Q: The target is an HPt domain-containing protein from Rhodoblastus: MSLAHDEQNRSAPSCPIDLVHLSRQTMGDRALEHEVLALFERQASHIGGKLTTLETGADHVVRADLAHKLKGSARAVGAFAVAKAAENYEHSARAGLMRAMDSRQLQEALAEALGALRELNG

The starting binder is an antibody Fv, numbered sequentially along each chain: VH: QVQLQQSGAELVKPGASVKISCKASGYIFSFLVFNWVKQRPGKGLEWIGQIIRIFDEINYNGKFKGKATLTADKSSSTAYMQFSSLTSEDSAVYFCARDLLFDGPQLSYWGQGTTLTVSS VL: DIQMTQTTSSLSASLGDRVSISCRASQDLVDMLNWYQQKPDGTVKLLIHYAKTLHSGVPSRFSGSGFGTDYSLTITNLEQEDIATYFCQQSLSYTVTFGAGTKLEIK

Co-folded model of the target and the binder:
């Protein structure tokens, strides 16, 4: 049995959505869990899509505001990899330092989370 | 279904304080994001602020910072908005509204409104 | 703050008509825009979110369109129950703001 699944081993999460966190926040209410995840899926898909189509430069405040929203929603549902990637993206966008790595990391985290949500619905 | 029931109308004098309540039913309180909105007669809607219960975070419209104080009571599933130093400009209908888990809300459900009249 | 402008403060139309209510933002909202209906008794309901997505339980004769800074709410086949004031609201910025509203009256 591995006891290495505490905080120091969170660098590569095996589940994009922390369902223990979500179950604690919903008090185990399965209908609420499904509603909350559906709302997150819709927002994450919308914001993720918009971030891929936005032009760079003049839109850095808009990008930061979108990333900020995604960060909050991801934290709430337990999508902590998305939350961290969105936080990094937000920080870079507000500083006017839009980097391809920040965008790639956010899109990868989103793809993993949305994929997991589709598997849960399947 | 989620229902938001607000406290009744208030008639108060200038300089007084008032506390308006918004009781939620139908959902677990910790996931609710409570928003407060002001509507003066013949005017549009102004967002006052929100409580994001899951994070214990409160965000204010800067215009209302220092004027309004938002709080919540988990045990009674009730959110509160308190005003201090009331003036006639505070006479309005005040709504609570909520959605789930979103910063920058879609205000999916609204309370019935609470009329506040500040009169000498 | 993002300013939201609804230049038409009121409009009058006949039952069965099609009307459109305009909303303009001071910056690109990236579809982070909602529409609300406030009935004469004061009750407020969400109609449209994400600029174009119809909220649950809202009749399909309501629709949203637009992008960037320019958005519209369209109501087809107007009914008596559509007498209301309609507000747009941006939810992109940290501080949420609303348009001034457009009052719809039916002749």
């Amino acid at each position: 049995m591995s006891l290495a699944h505490d905080e120091q081993n969170r660098s590569a999460p095996s589940c994009p959505i922390d369902l223990v966190h979500l179950s604690r926040q919903t008090m185990g209410d399965r209908a609420l869990e499904h509603e909350v995840l559906a709302l997150f899926e819709r927002q994450a898909s919308h914001i993720g899509g918009k971030l891929t189509t936005l032009e760079t430069g003049a839109d850095h405040v808009v990008r930061a505001d979108l990333a900020h929203k995604l960060k909050g929603s991801a934290r709430a549902v337990g999508a902590f990899a998305v939350a961290k990637a969105a936080e990094n993206y937000e920080h870079s966008a507000r500083a006017g330092l839009m980097r391809a790595m920040d965008s790639r990391q956010l899109q990868e985290a989103l793809a993993e989370a949305l994929g997991a949500l589709r598997e849960l619905n399947g | 279904q989620v229902q938001l029931q607000q406290s009744g109308a208030e008639l108060v004098k200038p300089g007084a304080s008032v506390k308006i309540s918004c009781k939620a039913s139908g959902y677990i309180f910790s996931f609710l994001v409570f928003n407060w909105v002001k509507q003066r007669p013949g005017k549009g809607l102004e967002w006052i602020g929100q409580i994001i219960r899951i994070f214990d975070e409160i965000n204010y419209n800067g215009k209302f910072k220092g004027k309004a104080t938002l709080t919540a009571d988990k045990s009674s599933s009730t959110a509160y908005m308190q005003f201090s130093s009331l003036t006639s400009e505070d006479s309005a209908v005040y709504f609570c509204a909520r959605d789930l888990l979103f910063d920058g809300p879609q205000l999916s459900y609204w309370g019935q409104g609470t009329t506040l009249t500040v009169s000498s | 703050d993002i300013q939201m402008t609804q230049t038409t403060s009121s409009l009058s139309a006949s039952l069965g008509d099609r009307v459109s209510i305009s909303c303009r933002a001071s910056q690109d909202l990236v579809d982070m825009l909602n529409w609300y209906q406030q009935k004469p008794d004061g009750t407020v309901k969400l109609l449209i979110h994400y600029a174009k997505t119809l909220h649950s339980g809202v009749p399909s004769r309501f629709s949203g369109s637009g992008f960037g800074t320019d958005y519209s709410l369209t109501i087809t086949n107007l009914e008596q129950e559509d007498i209301a004031t309609y507000f747009c609201q941006q939810s992109l910025s940290y501080t949420v703001t609303f348009g001034a509203g457009t009052k719809l009256e039916i002749k």

Where does it sit?

A: On the target's helices. The heavy chain covers a largely nonpolar patch around Leu32, Val36, Leu39 and Ala76, while the light chain lies against His46, Lys50, Val62 and Leu66. Both reach target Lys69. All structures and outcomes here are computed, with binding judged from predicted interfaces and never measured.

Q: Heavy-chain Leu101 in CDR-H3 grazes target Val36, Ser73, Ala76 and Val77, and light-chain Tyr94 in CDR-L3 grazes target His68. Is heavy-chain p.Leu101Ile with light-chain p.Tyr94His bad news for binding?

A: No, it is predicted to be good news, and both replacements enter the baseline, the best design so far. Ile101 packs against target Gly72 and Ala76, while His94 still only brushes His68. Heavy-chain Glu57 loses its salt bridge to target Arg75. Isoleucine's branching near the backbone may suit those small residues, but neither replacement can be credited alone.

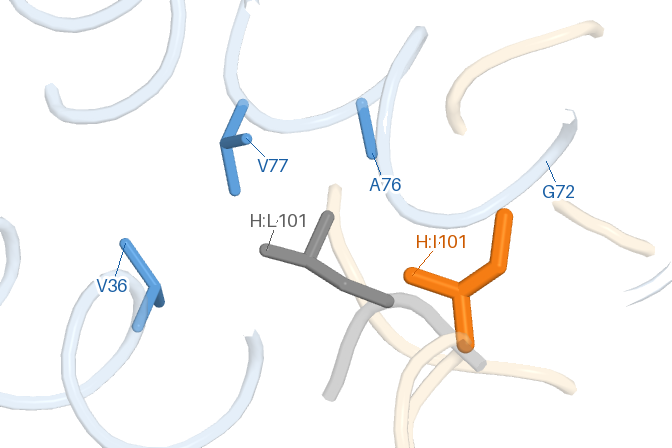
Heavy-chain p.Leu101Ile near target Val36, Gly72, Ala76 and Val77, with the old side chain gray, the new one orange and target residues blue. Each close-up shows one of several predicted models, with close polar atoms joined by dashes; the text counts only contacts that most of the models share.

Q: Heavy-chain Ile28 in CDR-H1 rests on target Leu32. Is p.Ile28Leu an upgrade or a downgrade?

A: Neither; a predicted sideways move, so the baseline stays. Leu28 makes no lasting contact, and heavy-chain Tyr27 lets go of target Leu32 and Glu35. The contacts do not explain why this costs so little.

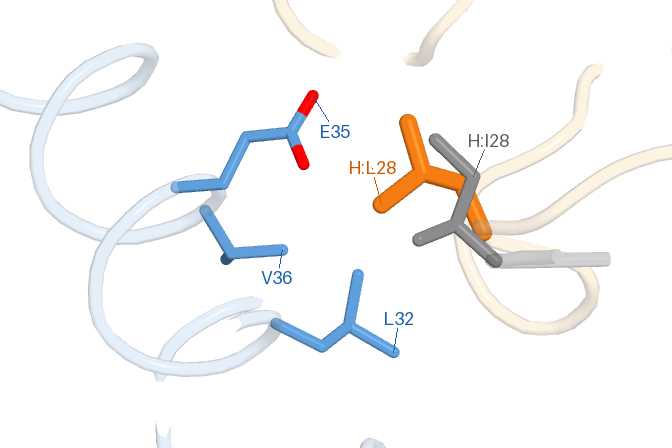
Heavy-chain p.Ile28Leu near target Leu32, Glu35 and Val36.

Q: Heavy-chain Asp103 in CDR-H3 skims target Leu39. Should p.Asp103Ser count as a downgrade?

A: No, essentially a lateral move in the model, and it is not kept. Ser103 skims target Gln43 instead, which suggests that the negative charge contributes little.

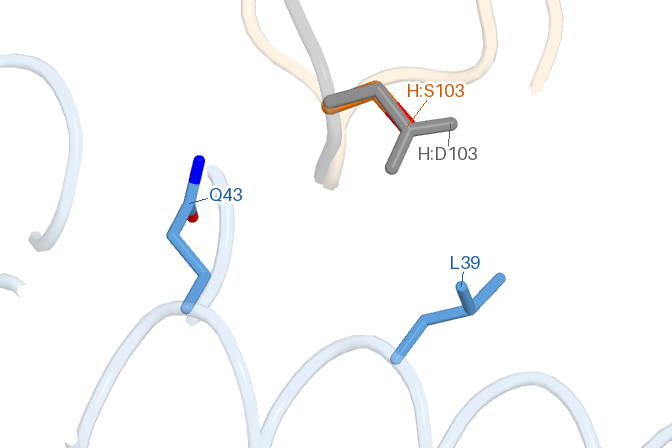
Heavy-chain p.Asp103Ser near target Leu39 and Gln43.

Q: Heavy-chain Ile28 packs against target Leu32, and light-chain Ser91 in CDR-L3 makes a backbone hydrogen bond to target Lys69. Is heavy-chain p.Ile28Asp with light-chain p.Ser91Arg bad news?

A: Yes, predicted binding weakens, and both are dropped. Asp28 only grazes target Met27 and Leu32. Arg91 keeps the backbone bond but brings a positive charge close to Lys69. Lost nonpolar packing and charge repulsion are both plausible causes.

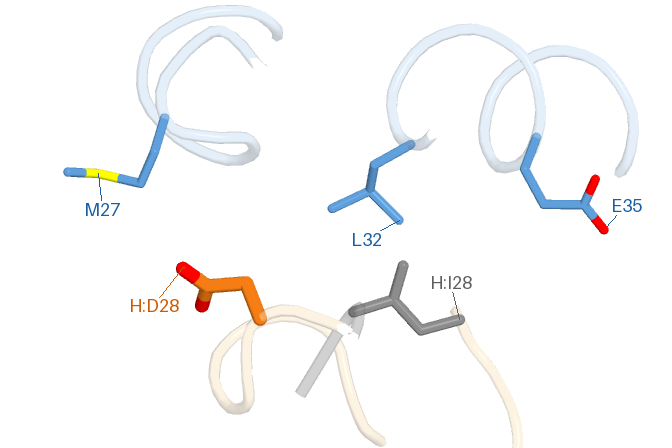
Heavy-chain p.Ile28Asp near target Met27, Leu32 and Glu35.

Q: Heavy-chain Ser108 in CDR-H3 has no lasting target contact. Is p.Ser108Asp an upgrade or a downgrade?

A: Neither, by prediction, so serine stays. Asp108 does not engage the target either. Elsewhere, heavy-chain Glu57 regains its salt bridge to target Arg75 while heavy-chain Tyr27 loses its hydrogen bond to target Glu35.

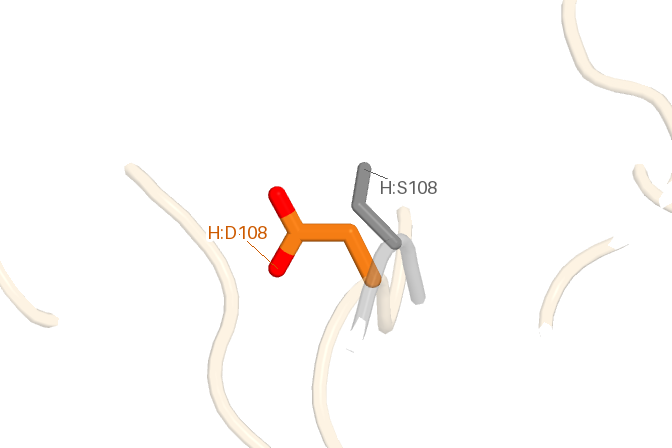
Heavy-chain p.Ser108Asp, with no target residue close enough to draw.

Q: Heavy-chain Phe31 in CDR-H1 packs against target Gln25, Thr26, Val36 and Ala76, and heavy-chain Phe55 in CDR-H2 against target Gly72 and Arg75. Light-chain Gln27 in CDR-L1 brushes target Val62. Is combining heavy-chain p.Phe31Tyr and p.Phe55His with light-chain p.Gln27Val a downgrade?

A: Yes, a predicted downgrade, and none is kept. Tyr31 gains a hydrogen bond to the Ala76 backbone but leaves Thr26. His55 trades its packing for a hydrogen bond to the Gly72 backbone, and Val27 loses touch. The new bonds may not repay the lost packing, though the blame cannot be divided.

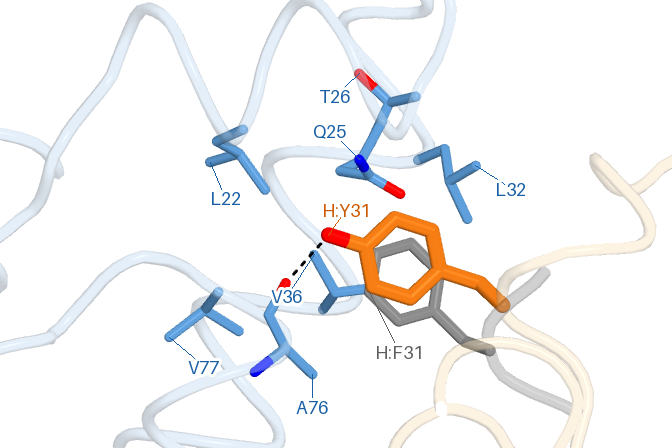
Heavy-chain p.Phe31Tyr near target Gln25, Thr26, Val36 and Ala76.

Q: On the heavy chain, Ile28 rests on target Leu32, Ser30 hydrogen-bonds to the backbone of target Gln25, and Asp103 skims target Leu39. Are p.Ile28Leu, p.Ser30Thr and p.Asp103Glu together bad news?

A: No, good news in the model, and all three join the baseline. Leu28 packs against Leu32 this time, Thr30 only brushes Gln25, and Glu103 brushes Leu39 and Gln43. These contacts do not account for the gain. Since p.Ile28Leu alone is neutral, the benefit presumably comes from the other replacements or from the combination.

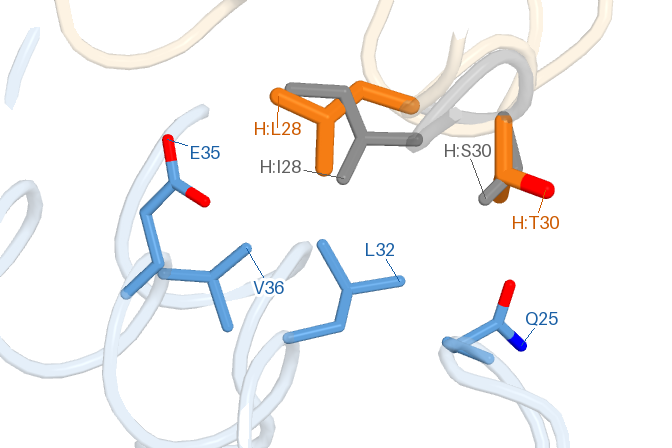
Heavy-chain p.Ile28Leu and p.Ser30Thr near target Gln25, Leu32, Glu35 and Val36.

Q: Heavy-chain Phe55 now lies against target Gly72, Arg75 and Ala76, and light-chain Leu92 in CDR-L3 against target Val62, Asp65 and Leu66. Is heavy-chain p.Phe55Pro with light-chain p.Leu92Val an upgrade or a downgrade?

A: A large predicted downgrade, so both are discarded. Pro55 loses the target, and Val92 only grazes Val62, Asp65 and Lys69. Heavy-chain Ile101 also leaves target Gly72, and heavy-chain Gly104 loses its backbone bond to target Lys69. Both new side chains are probably too short to fill the vacated space, and proline may also distort its loop.

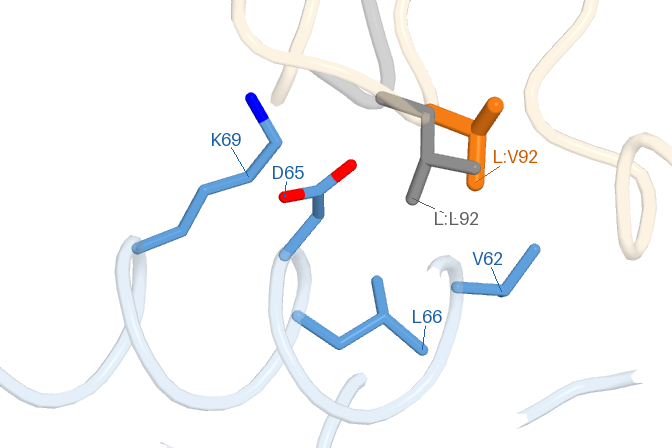
Light-chain p.Leu92Val near target Val62, Asp65, Leu66 and Lys69.

Q: Heavy-chain Ile54 in CDR-H2 packs against target Gln25 and Ala76, and heavy-chain Pro105 in CDR-H3 grazes target Lys69. Should p.Ile54Val with p.Pro105Gly count as a downgrade?

A: No, the predicted move is essentially lateral, and the baseline stands. Val54 touches the same residues more lightly, and Gly105 makes no lasting contact. Both positions seem to tolerate some trimming.

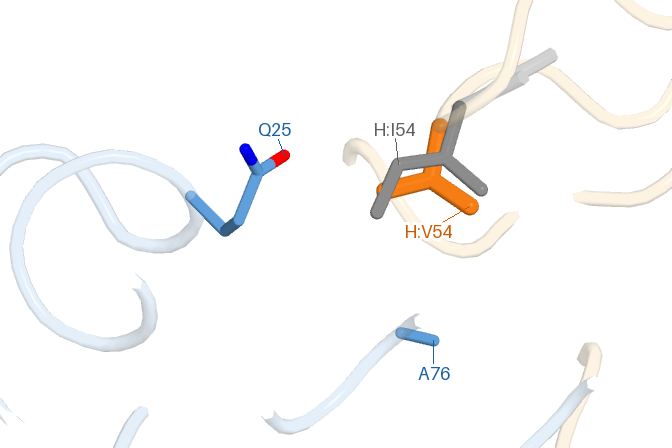
Heavy-chain p.Ile54Val near target Gln25 and Ala76.

Q: Heavy-chain Phe55 covers target Gly72, Arg75 and Ala76. Is p.Phe55Tyr bad news?

A: Yes, bad news for predicted binding, so phenylalanine stays. Tyr55 still packs against Gly72 and Arg75 and adds a hydrogen bond to the Gly72 backbone, but loses its packing on Ala76. The hydroxyl may shift the ring or be costly to strip of water. With the histidine and proline variants, this suggests a preference for a fully nonpolar ring.

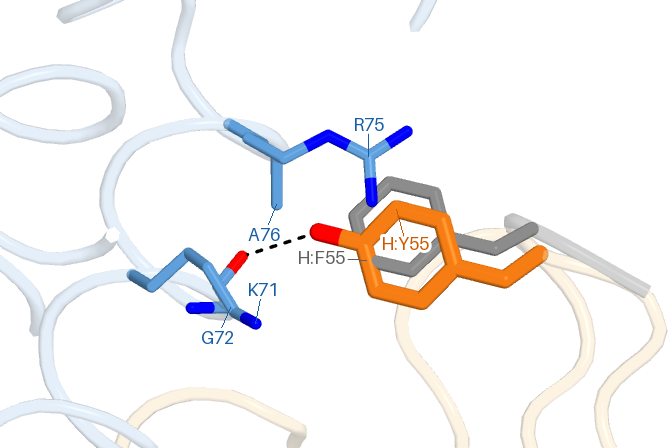
Heavy-chain p.Phe55Tyr near target Lys71, Gly72, Arg75 and Ala76.

Q: Light-chain Ser91 bonds through its backbone to target Lys69. Is p.Ser91Arg on its own an upgrade or a downgrade?

A: A large downgrade in the model, and it is rejected. Arg91 keeps that bond, but heavy-chain Gly104 loses its own bond to Lys69, and heavy-chain Ile101 comes off target Gly72. A long, positive side chain probably crowds the loops gathered around the lysine. It could also explain the earlier loss alongside heavy-chain p.Ile28Asp.

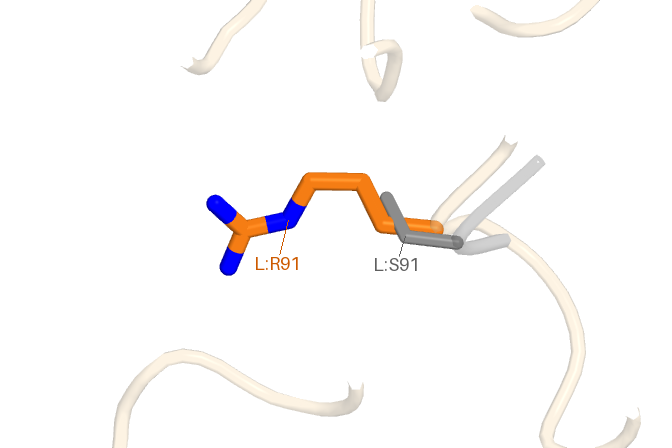
Light-chain p.Ser91Arg, with no target residue close enough to draw.

Q: Light-chain Met32 in CDR-L1 lightly touches target His46, Leu66 and Lys69. Should p.Met32Tyr count as a downgrade?

A: No, a predicted upgrade, and it joins the baseline. Tyr32 packs against Leu66 and Lys69 and hydrogen-bonds to His46. Light-chain Val30 gives up target Leu66, while the salt bridge from heavy-chain Glu57 to target Arg75 returns. The rigid ring probably fills space that flexible methionine occupies loosely, so this hydrogen bond comes with added packing.

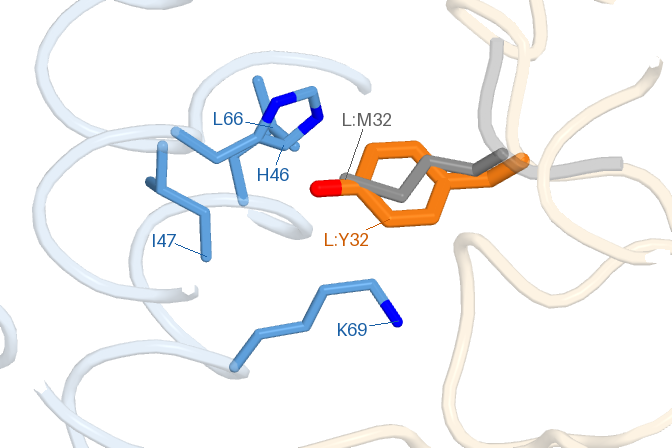
Light-chain p.Met32Tyr near target His46, Ile47, Leu66 and Lys69.

Q: Light-chain Thr95 in CDR-L3 makes no lasting target contact. Is p.Thr95His bad news?

A: No, it is predicted to be neither good nor bad, and is not adopted. His95 also stays clear of the target, so its ring apparently has nothing to work with.

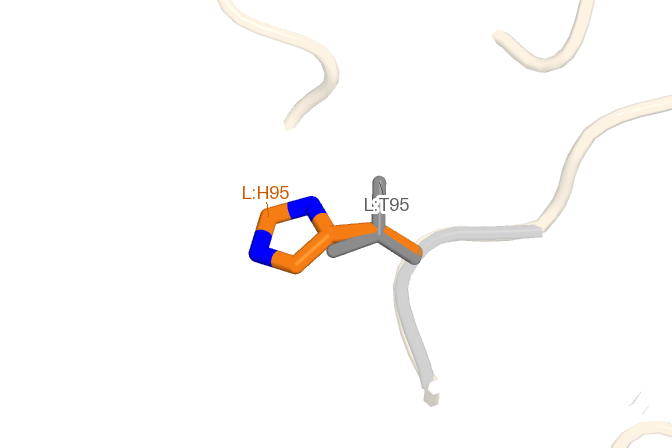
Light-chain p.Thr95His, with no target residue close enough to draw.

Q: Heavy-chain Glu103 brushes target Leu39 and Gln43. Is p.Glu103Ser an upgrade or a downgrade?

A: Neither; a computed sideways move, so glutamate stays. Ser103 has no lasting contact, and the hydrogen bonds from heavy-chain Thr30 to target Gln25 and from heavy-chain Gly104 to target Lys69 disappear. Once again, this position does not seem to need an acid.

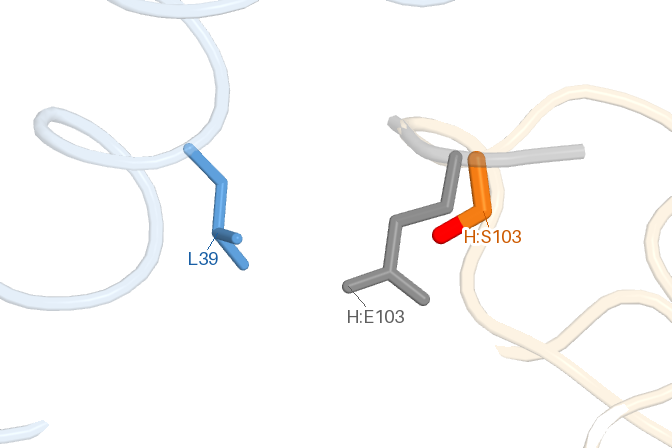
Heavy-chain p.Glu103Ser near target Leu39.

Q: Heavy-chain Gly104 in CDR-H3 makes a backbone hydrogen bond to target Lys69. Should p.Gly104Asp count as a downgrade?

A: No, essentially a lateral move by prediction, leaving the baseline unchanged. Asp104 loses the bond and merely grazes Lys69, forming no salt bridge. A nearby opposite charge is apparently not enough for a gain.

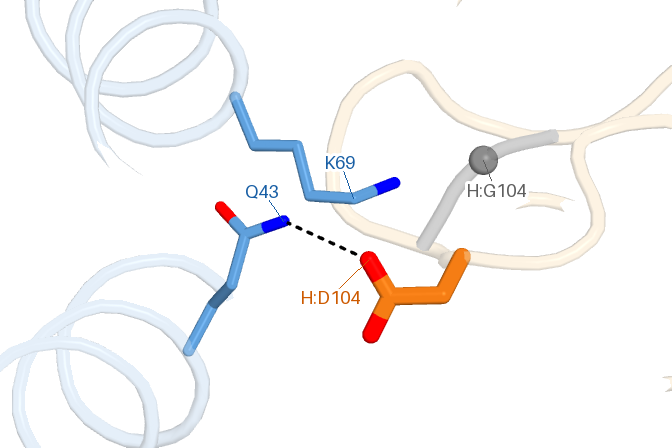
Heavy-chain p.Gly104Asp near target Gln43 and Lys69.

Q: Heavy-chain Tyr27 in CDR-H1 packs against target Leu32 and Glu35 and hydrogen-bonds to the latter. Heavy-chain Phe31 covers target Thr26, Val36 and Ala76. Is p.Tyr27Gly with p.Phe31Val bad news?

A: Yes, predicted binding falls, and neither is kept. Gly27 loses contact, and Val31 packs only against Glu35. Heavy-chain Leu28 comes off target Leu32, and heavy-chain Thr30 and Ile54 off target Gln25, though some packing appears elsewhere. Removing both rings probably leaves the nonpolar patch poorly covered, but their separate shares are unknown.

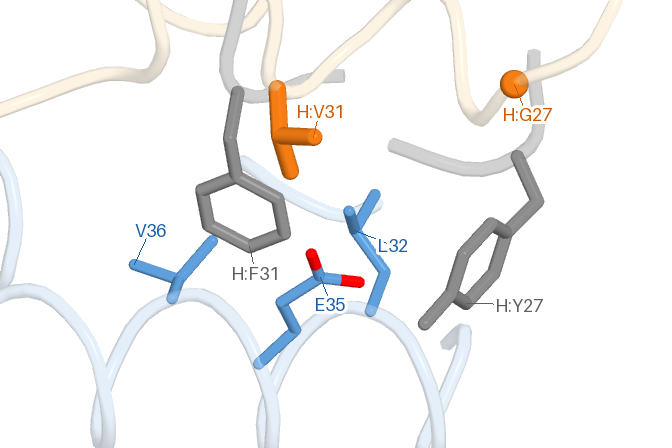
Heavy-chain p.Phe31Val and p.Tyr27Gly near target Leu32, Glu35 and Val36, with the old binder laid onto the new pose.

Q: Heavy-chain Phe34 in CDR-H1 has no lasting target contact. Is p.Phe34Met an upgrade or a downgrade?

A: Neither, according to the model, so the baseline holds. Met34 does not engage the target either, and the loop seems to accept either nonpolar side chain.

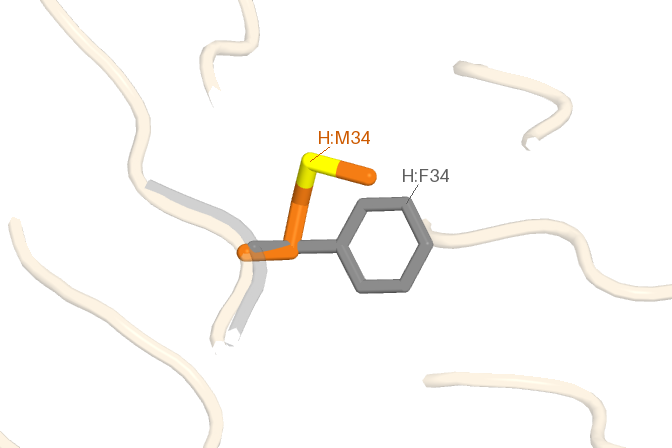
Heavy-chain p.Phe34Met, with no target residue close enough to draw.

Q: Which design comes out best?

A: The one carrying heavy-chain p.Ile28Leu, p.Ser30Thr, p.Leu101Ile and p.Asp103Glu with light-chain p.Met32Tyr and p.Tyr94His. It is predicted to bind far better than the start, with a confidently modelled interface: VH: QVQLQQSGAELVKPGASVKISCKASGYLFTFLVFNWVKQRPGKGLEWIGQIIRIFDEINYNGKFKGKATLTADKSSSTAYMQFSSLTSEDSAVYFCARDLIFEGPQLSYWGQGTTLTVSS VL: DIQMTQTTSSLSASLGDRVSISCRASQDLVDYLNWYQQKPDGTVKLLIHYAKTLHSGVPSRFSGSGFGTDYSLTITNLEQEDIATYFCQQSLSHTVTFGAGTKLEIK

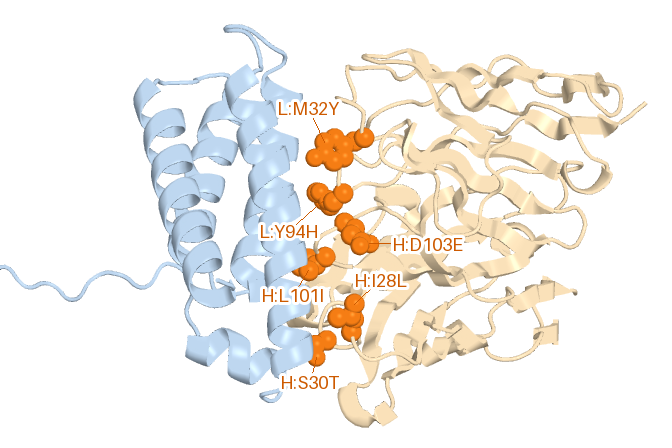
The final complex, with the target pale blue, the binder pale orange and side chains that differ from the start as orange spheres.

Q: What does this target want from a binder?

A: The predictions favor close nonpolar packing on its helices. Heavy-chain Tyr27, Leu28 and Phe31 cover target Thr26, Leu32, Glu35 and Val36. Heavy-chain Phe55, best left without a hydroxyl, lies on target Arg75 and Ala76, and heavy-chain Ile101 fits against target Gly72 and Ala76. Heavy-chain Phe102, never varied, spans target Val36, Leu39, Phe40 and Val77.

On the light chain, they favor tyrosine at 32, which both packs and bonds to target His46, and leucine at 92 against target Asp65 and Leu66. Small serine at light-chain 91 seems to leave room for the backbone hydrogen bonds around target Lys69.

They disfavor arginine beside that lysine, trading packing for a hydrogen bond, and shrinking the main packing residues together. The replacements at heavy-chain 34, 103, 104 and 108 and light-chain 95 make little predicted difference on their own.